# Reshaping a minibinder for a Flavobacteriales ABC transporter ATPase

The target is an ABC transporter ATPase from Flavobacteriales, and the sequence used here may represent just one domain of it. The modelled binding site brings together strands, helices and loops, with a mixture of aromatic, aliphatic and charged side chains.

Target sequence: MLVDFKSLNKNSRVWVFQSVTLIDDYIVETIKEKLTLFLSEWKSHQNNVKSSFEIISNTFIIIAVDENNLVSGCSIDSLVNFVKELENTHDLQLLDKFHVKFIKNGEIHTLHLNDFKILCKKLKSDEKLVVYNNLINNINELENNWKVDIRNSWHNRFLI

The starting minibinder has 85 residues: SREEKAKKILESIAGYLKMLLAGKLSPQTAFQFIRSKVLEAGFSEEDIKKYDELFLKILDKSLDHDGDLSKEAKEVKDFIKEKLQ

This is the structural model for those sequences.
Amino acid sequence: MLVDFKSLNKNSRVWVFQSVTLIDDYIVETIKEKLTLFLSEWKSHQNNVKSSFEIISNTFIIIAVDENNLVSGCSIDSLVNFVKELENTHDLQLLDKFHVKFIKNGEIHTLHLNDFKILCKKLKSDEKLVVYNNLINNINELENNWKVDIRNSWHNRFLI
Amino acid sequence: SREEKAKKILESIAGYLKMLLAGKLSPQTAFQFIRSKVLEAGFSEEDIKKYDELFLKILDKSLDHDGDLSKEAKEVKDFIKEKLQ
């Protein structure tokens, strides 16, 4: 059952998919329609599994499911296949392993890991660098640990 | 059956690790999907923390230029296989 994102419990499961490139506004609307159908069908006949999504800054596709409902292994595999289909249909990279999203001058920037390492080596010891830490598991972490200074993310290994 | 469920869970995890090694799945996304399978399997909090620790080795290694993740991926798979027994 598709619900308002803000109505979900804070322990709801979360998956964050980041696009390497900005997603065109028209494609964002198409993806919203596809997500609406997918999440409406992604529930058990016996249980109305609460789910929601957000697409943020034409960059992040965020999918959340209520922790209080069982999410089967087939449902998780279906999510992976759905994202791969979005990639193929819209020529997007949503499963990329080589890019880091971070904030500079109030804007989202993207660097390949190799260039991000170079940026980090030039970072002064007291200089803040806000990164998107996609290594999060629930809405509480999305709210509190997603957009964080690099020192509070696994990316901190780049600072030495 | 319990054995069939465990076999399907391990097959899915192996598939995600294969995609990771092929460069078709980010380490962060692989972490989340495999963790969802670990939770489905009913792992204890202690075993989930151990999974998190083992997967962090993959994340650390993935930051090295041209790092081969096969050893670290095998460690994750072997741990999960042992706990599914």

All structures and binding effects described here are computed, and none is measured. The starting design has no reliably predicted position on the target. Each candidate is built from, and compared with, the best design so far, called the template.

## Tyr16His and Ser36Tyr

With Tyr16His in its first helix and Ser36Tyr in its second, the binder is predicted to bind worse. One substitution shrinks an aromatic side chain and the other introduces one. Neither design settles into a dependable pose, so contacts cannot explain the difference.

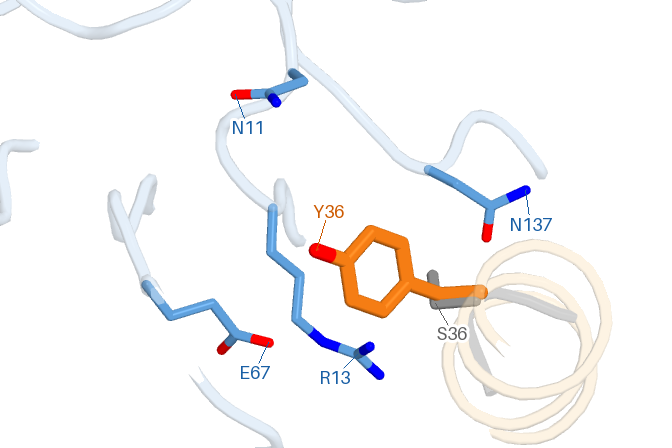
Ser36Tyr near target Arg13, Glu67 and Asn137, with the old binder laid onto the new pose, the old side chain gray, the new one orange and target residues blue. Dashes in these pictures mark polar contacts in a single prediction; some don't hold up in repeat predictions, and the text doesn't count them.

## Gln32Trp

Computed binding goes down with Gln32Trp, in the binder's second helix. A flexible amide gives way to a bulky ring system, but placement is uncertain both before and after, leaving the cause open.

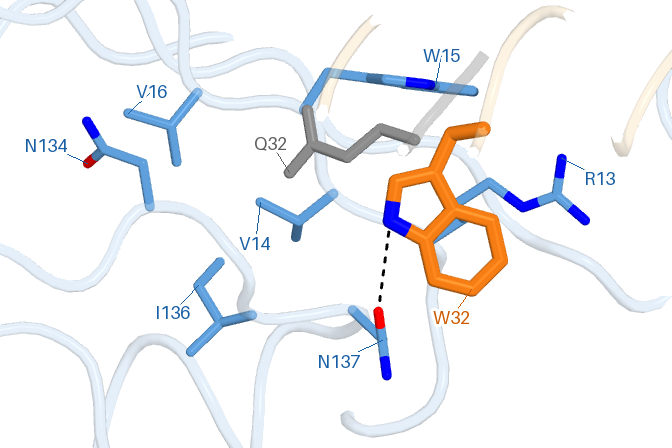
Gln32Trp with target Arg13, Trp15, Asn134 and Ile136.

## Phe31Lys

Phe31Lys, also in the second helix, is favored by the calculation. The binder now takes a well-defined position, with Lys31 resting against target Leu135. Lysine may suit this spot because its carbon chain can touch leucine while its charged tip stays in water, although there is no trustworthy earlier pose for comparison. This candidate becomes the template.

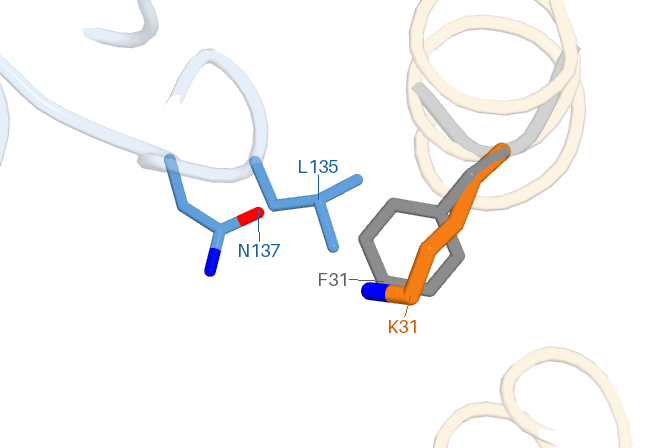
Phe31Lys beside target Leu135 and Asn137.

## Gln32Tyr and Arg35Ala

Pairing Gln32Tyr with Arg35Ala makes the design less likely to bind, by the model. In the template's second helix, Gln32 lies against target Trp15 and hydrogen-bonds to the target backbone at Asn134 and Ile136, while binder Arg35 touches target Asn137.

The candidate has no clear placement. Tyrosine probably cannot reproduce the amide's bonding geometry, and alanine lacks arginine's reach, so either could be responsible.

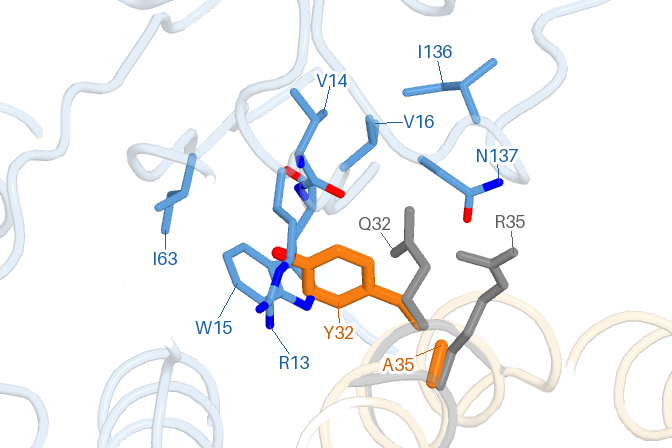
Gln32Tyr and Arg35Ala laid onto the template's pose, near target Trp15, Ile136 and Asn137.

## Lys37Met and Leu63Gln

The candidate carrying Lys37Met and Leu63Gln is predicted to bind far worse. From the binder's second helix, Lys37 forms a salt bridge with target Asp77, hydrogen-bonds to the Gly73 backbone and touches Ile76. From the third, Leu63 nestles against target Leu113, Trp154 and Phe158.

Methionine removes the charge at one site, glutamine brings polarity to the oily surface at the other, and the pose becomes uncertain. Their separate costs are unknown.

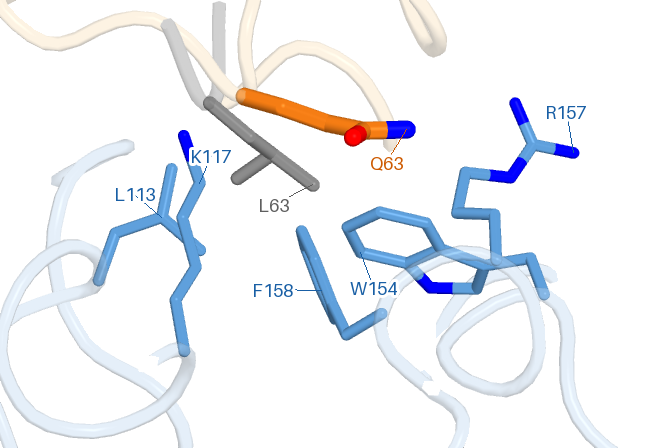
Leu63Gln among target Leu113, Lys117, Trp154 and Phe158.

## Lys24Leu and Leu59Gly

The calculation disfavors Lys24Leu combined with Leu59Gly. Binder Lys24, in a loop, only grazes target Leu95, whereas Leu59 in the third helix leans on target Trp154. Glycine removes that side chain and tends to destabilize helices. It is the likelier reason the candidate lacks a settled pose, though the pair does not isolate it.

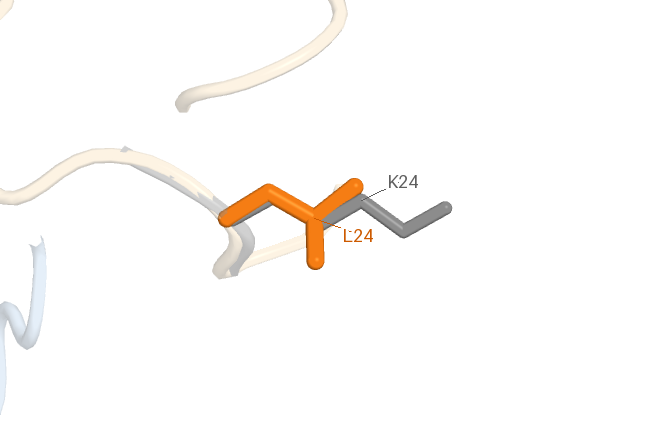
Lys24Leu laid onto the template's pose, with no target residue near enough to draw.

## Phe33Trp and Asp60Asn

With Phe33Trp and Asp60Asn, computed binding drops sharply. Phe33, in the binder's second helix, meets a hydrophobic patch of target Trp15, Phe17, Ile76, Leu79 and Val80. Asp60, in the third, makes a salt bridge with target Arg157.

Tryptophan may be too large for the patch, and asparagine keeps aspartate's shape but gives up its charge. Either could explain why no reliable arrangement remains.

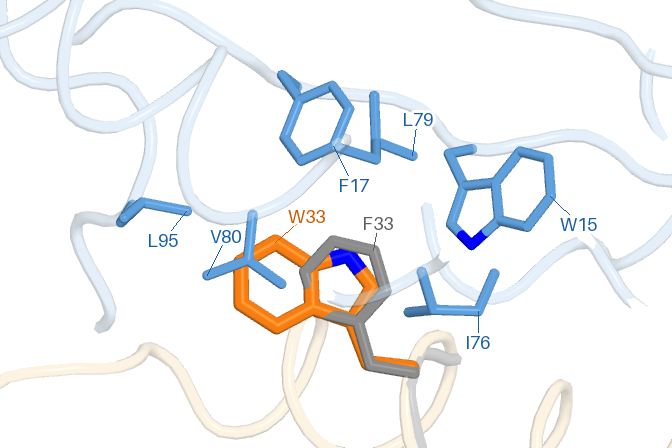
Phe33Trp with target Trp15, Phe17, Ile76 and Val80.

## Gln28Leu

Gln28Leu leaves computed binding about the same. Near the start of the binder's second helix, both side chains touch target Leu135 and Trp154, suggesting that similar bulk is enough in this pose. Binder Arg35 loses contact with target Asn137, and the template keeps Gln28.

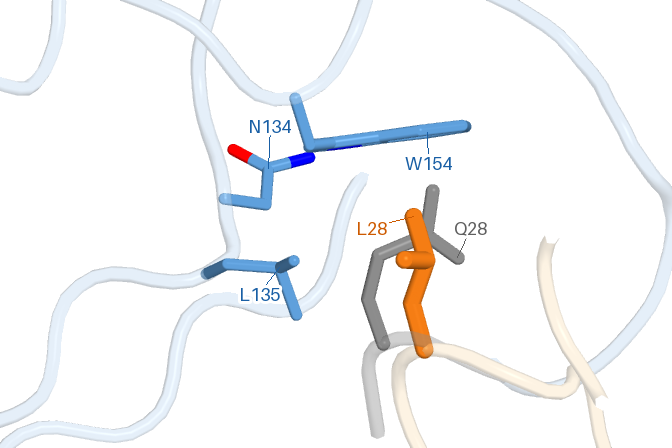
Gln28Leu next to target Asn134, Leu135 and Trp154.

## Ser26Arg

Ser26Arg is strongly disfavored by the calculation. Ser26, in the loop before the binder's second helix, makes a backbone-to-backbone hydrogen bond with target Leu95 and touches Lys97. With arginine, the model cannot place the binder securely. A long, positive side chain may fit poorly where the backbones approach so closely, especially beside a lysine.

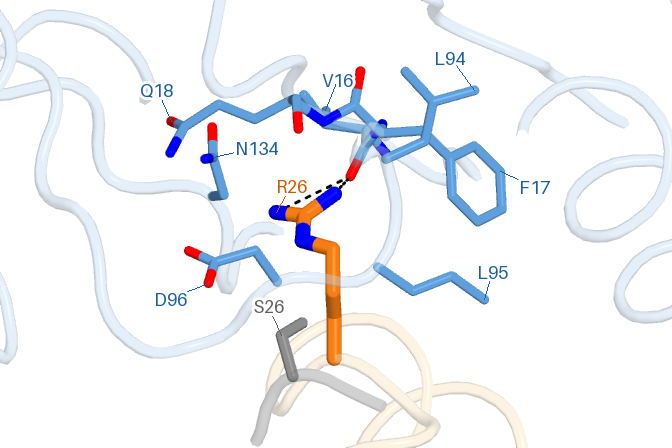
Ser26Arg near target Phe17, Leu94, Leu95 and Asp96.

## Ser36Tyr

On its own, Ser36Tyr gives a candidate predicted to bind worse. The binder's small serine sits against target Ile76, and the tyrosine version has no dependable pose. The ring may need more room than this part of the interface offers.

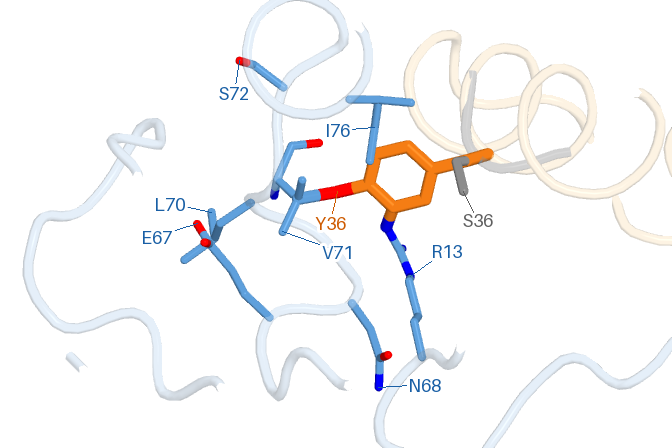
Ser36Tyr with target Arg13, Leu70, Ser72 and Ile76.

## Gln32Glu

By the model, Gln32Glu makes the design much less likely to bind. Glutamate is nearly the same shape as glutamine, but its charged side chain cannot donate hydrogen bonds. The pose is no longer well defined, plausibly because the target backbone at Asn134 and Ile136 needs a donor. The earlier tryptophan and tyrosine can donate, so the amide's size and geometry probably matter too.

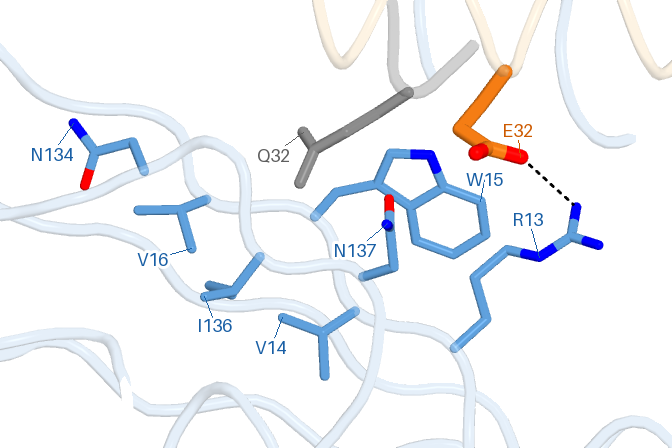
Gln32Glu beside target Trp15, Asn134 and Ile136.

## Ser36Asp and Glu40Trp

Computed binding goes up when the second helix takes Ser36Asp and Glu40Trp. Binder Asp36 keeps serine's contact with target Ile76 and adds a salt bridge to Arg13 and a hydrogen bond to Trp15. Binder Trp40 lies against target Ser72 and Gly73, giving up glutamate's hydrogen bond to the Gly73 backbone.

Among other adjustments, binder Ser12 gains a hydrogen bond to target Asp77, and binder Leu63 trades contact with target Leu113 for Arg157. A compact acid facing arginine is an appealing explanation, but neither substitution is tested alone. Both enter the template.

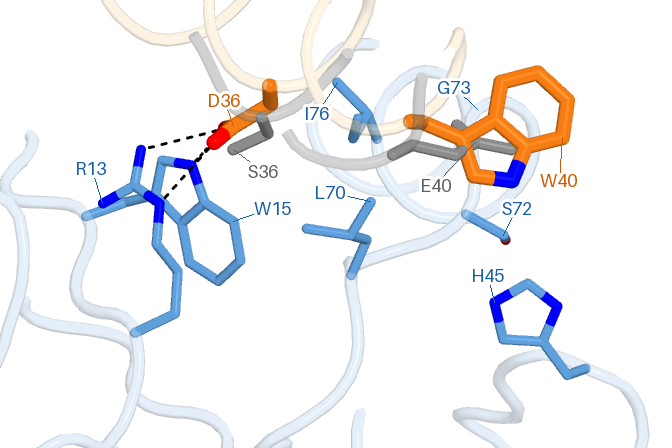
Ser36Asp and Glu40Trp with target Arg13, Trp15, Ser72, Gly73 and Ile76.

## Phe33Gln and Trp40Glu

Combining Phe33Gln with Trp40Glu, which restores the original glutamate, yields a design predicted to bind better. Binder Gln33 still touches target Ile76 but exchanges phenylalanine's contacts with Trp15, Phe17 and Val80 for a hydrogen bond to Asp77. Binder Glu40 makes no consistent contact.

The whole binder also shifts. Its Leu20 and Leu21 gain backbone hydrogen bonds to target Lys97, and its Leu25 reaches target Val80, while its Ser12, Tyr16 and Met19 lose contacts. The benefit may come from this repositioning as much as from either side chain. Both substitutions carry forward.

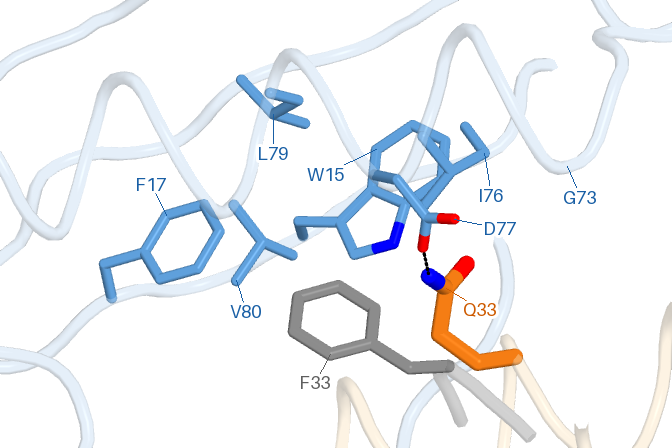
Phe33Gln among target Trp15, Phe17, Ile76, Asp77 and Val80.

## Leu59Gln

Leu59Gln sends computed binding steeply down. The binder's leucine rests on target Trp154, and the glutamine variant has no convincing placement. Together with the earlier glycine candidate, this single substitution suggests that the tryptophan ring needs a substantial nonpolar partner.

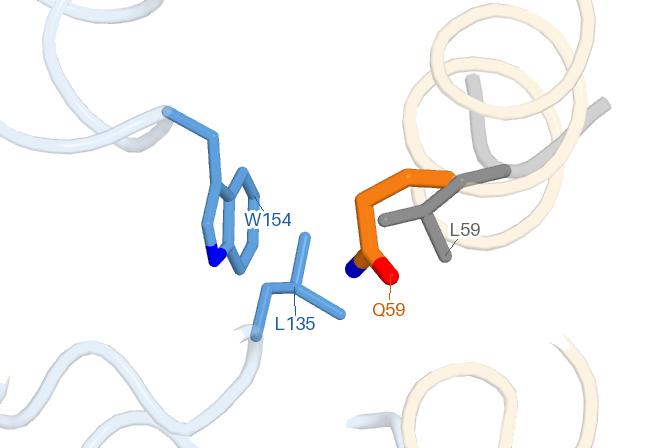
Leu59Gln beside target Leu135 and Trp154.

## Gly23Tyr and Leu63Glu

The calculation heavily disfavors Gly23Tyr with Leu63Glu. Binder Gly23 only brushes target Leu95 and Lys97, while binder Leu63 fits among target Lys97, Phe98, Leu113 and Trp154. The candidate's pose is unresolved. Burying a charge in that largely hydrophobic patch is probably costly, echoing Leu63Gln, but replacing a loop glycine could also strain the binder.

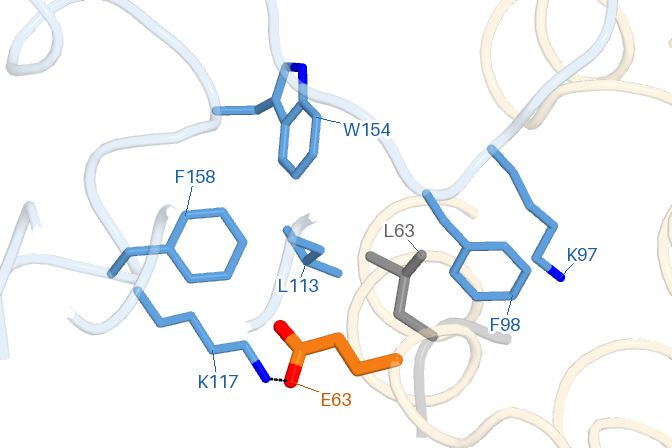
Leu63Glu with target Lys97, Phe98, Leu113 and Trp154.

## Ser26Thr

With Ser26Thr, the design is more likely to bind, by the model. Threonine keeps the contact with target Leu95 and reaches Phe17, though serine's backbone hydrogen bond no longer appears. An extra methyl group seems to fill space that cannot accommodate arginine.

Elsewhere, binder Thr29 gains contact with target Ile76, binder Gln32 touches target Arg13 instead of hydrogen-bonding to it, and binder Tyr16 and Leu21 lose hydrogen bonds. The substitution is kept.

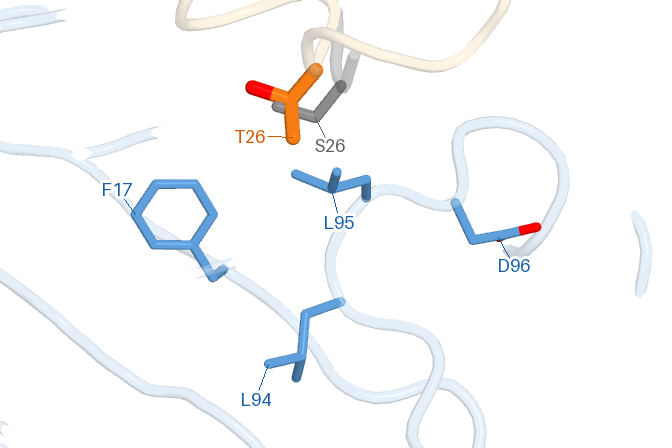
Ser26Thr near target Phe17, Leu94, Leu95 and Asp96.

## Ser26Thr, Phe31Lys, Phe33Gln and Ser36Asp together

The best design overall carries these four substitutions. It has a confidently modelled interface and is predicted to bind far better than the start.

Final sequence: SREEKAKKILESIAGYLKMLLAGKLTPQTAKQQIRDKVLEAGFSEEDIKKYDELFLKILDKSLDHDGDLSKEAKEVKDFIKEKLQ

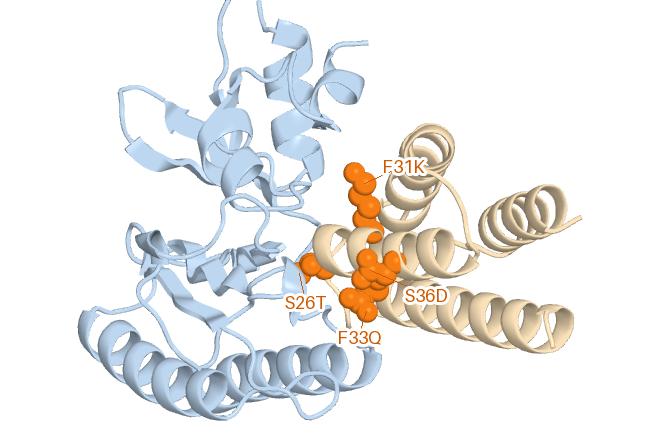
The final complex, with the target pale blue, the binder pale orange and side chains that differ from the start as orange spheres.

## What this target wants from a binder

The predictions favor a polar face on the binder's second helix. Gln32 hydrogen-bonds to target Trp15 and the backbone of Val14 and Ile136, while binder Asp36 pairs with target Arg13. Binder Gln28 also bonds to the target backbone in the final pose, although leucine is tolerated in an earlier one. Lysine is favored over phenylalanine at position 31, even though it is not among the final contacts.

Modest side chains appear to suit the close approaches, with Thr26 against target Phe17 and Leu95, and Gln33 against target Ile76. On the third helix, the calculations favor keeping nonpolar Leu59 and Leu63 around target Trp154, and acidic Asp60 opposite target Arg157.

The predictions argue against arginine at 26, an acid or aromatic ring at 32, tyrosine at 36 and glutamine at 59. Paired substitutions add more tentative warnings against tryptophan at 33, glycine at 59, loss of charge at 60 and polar residues at 63.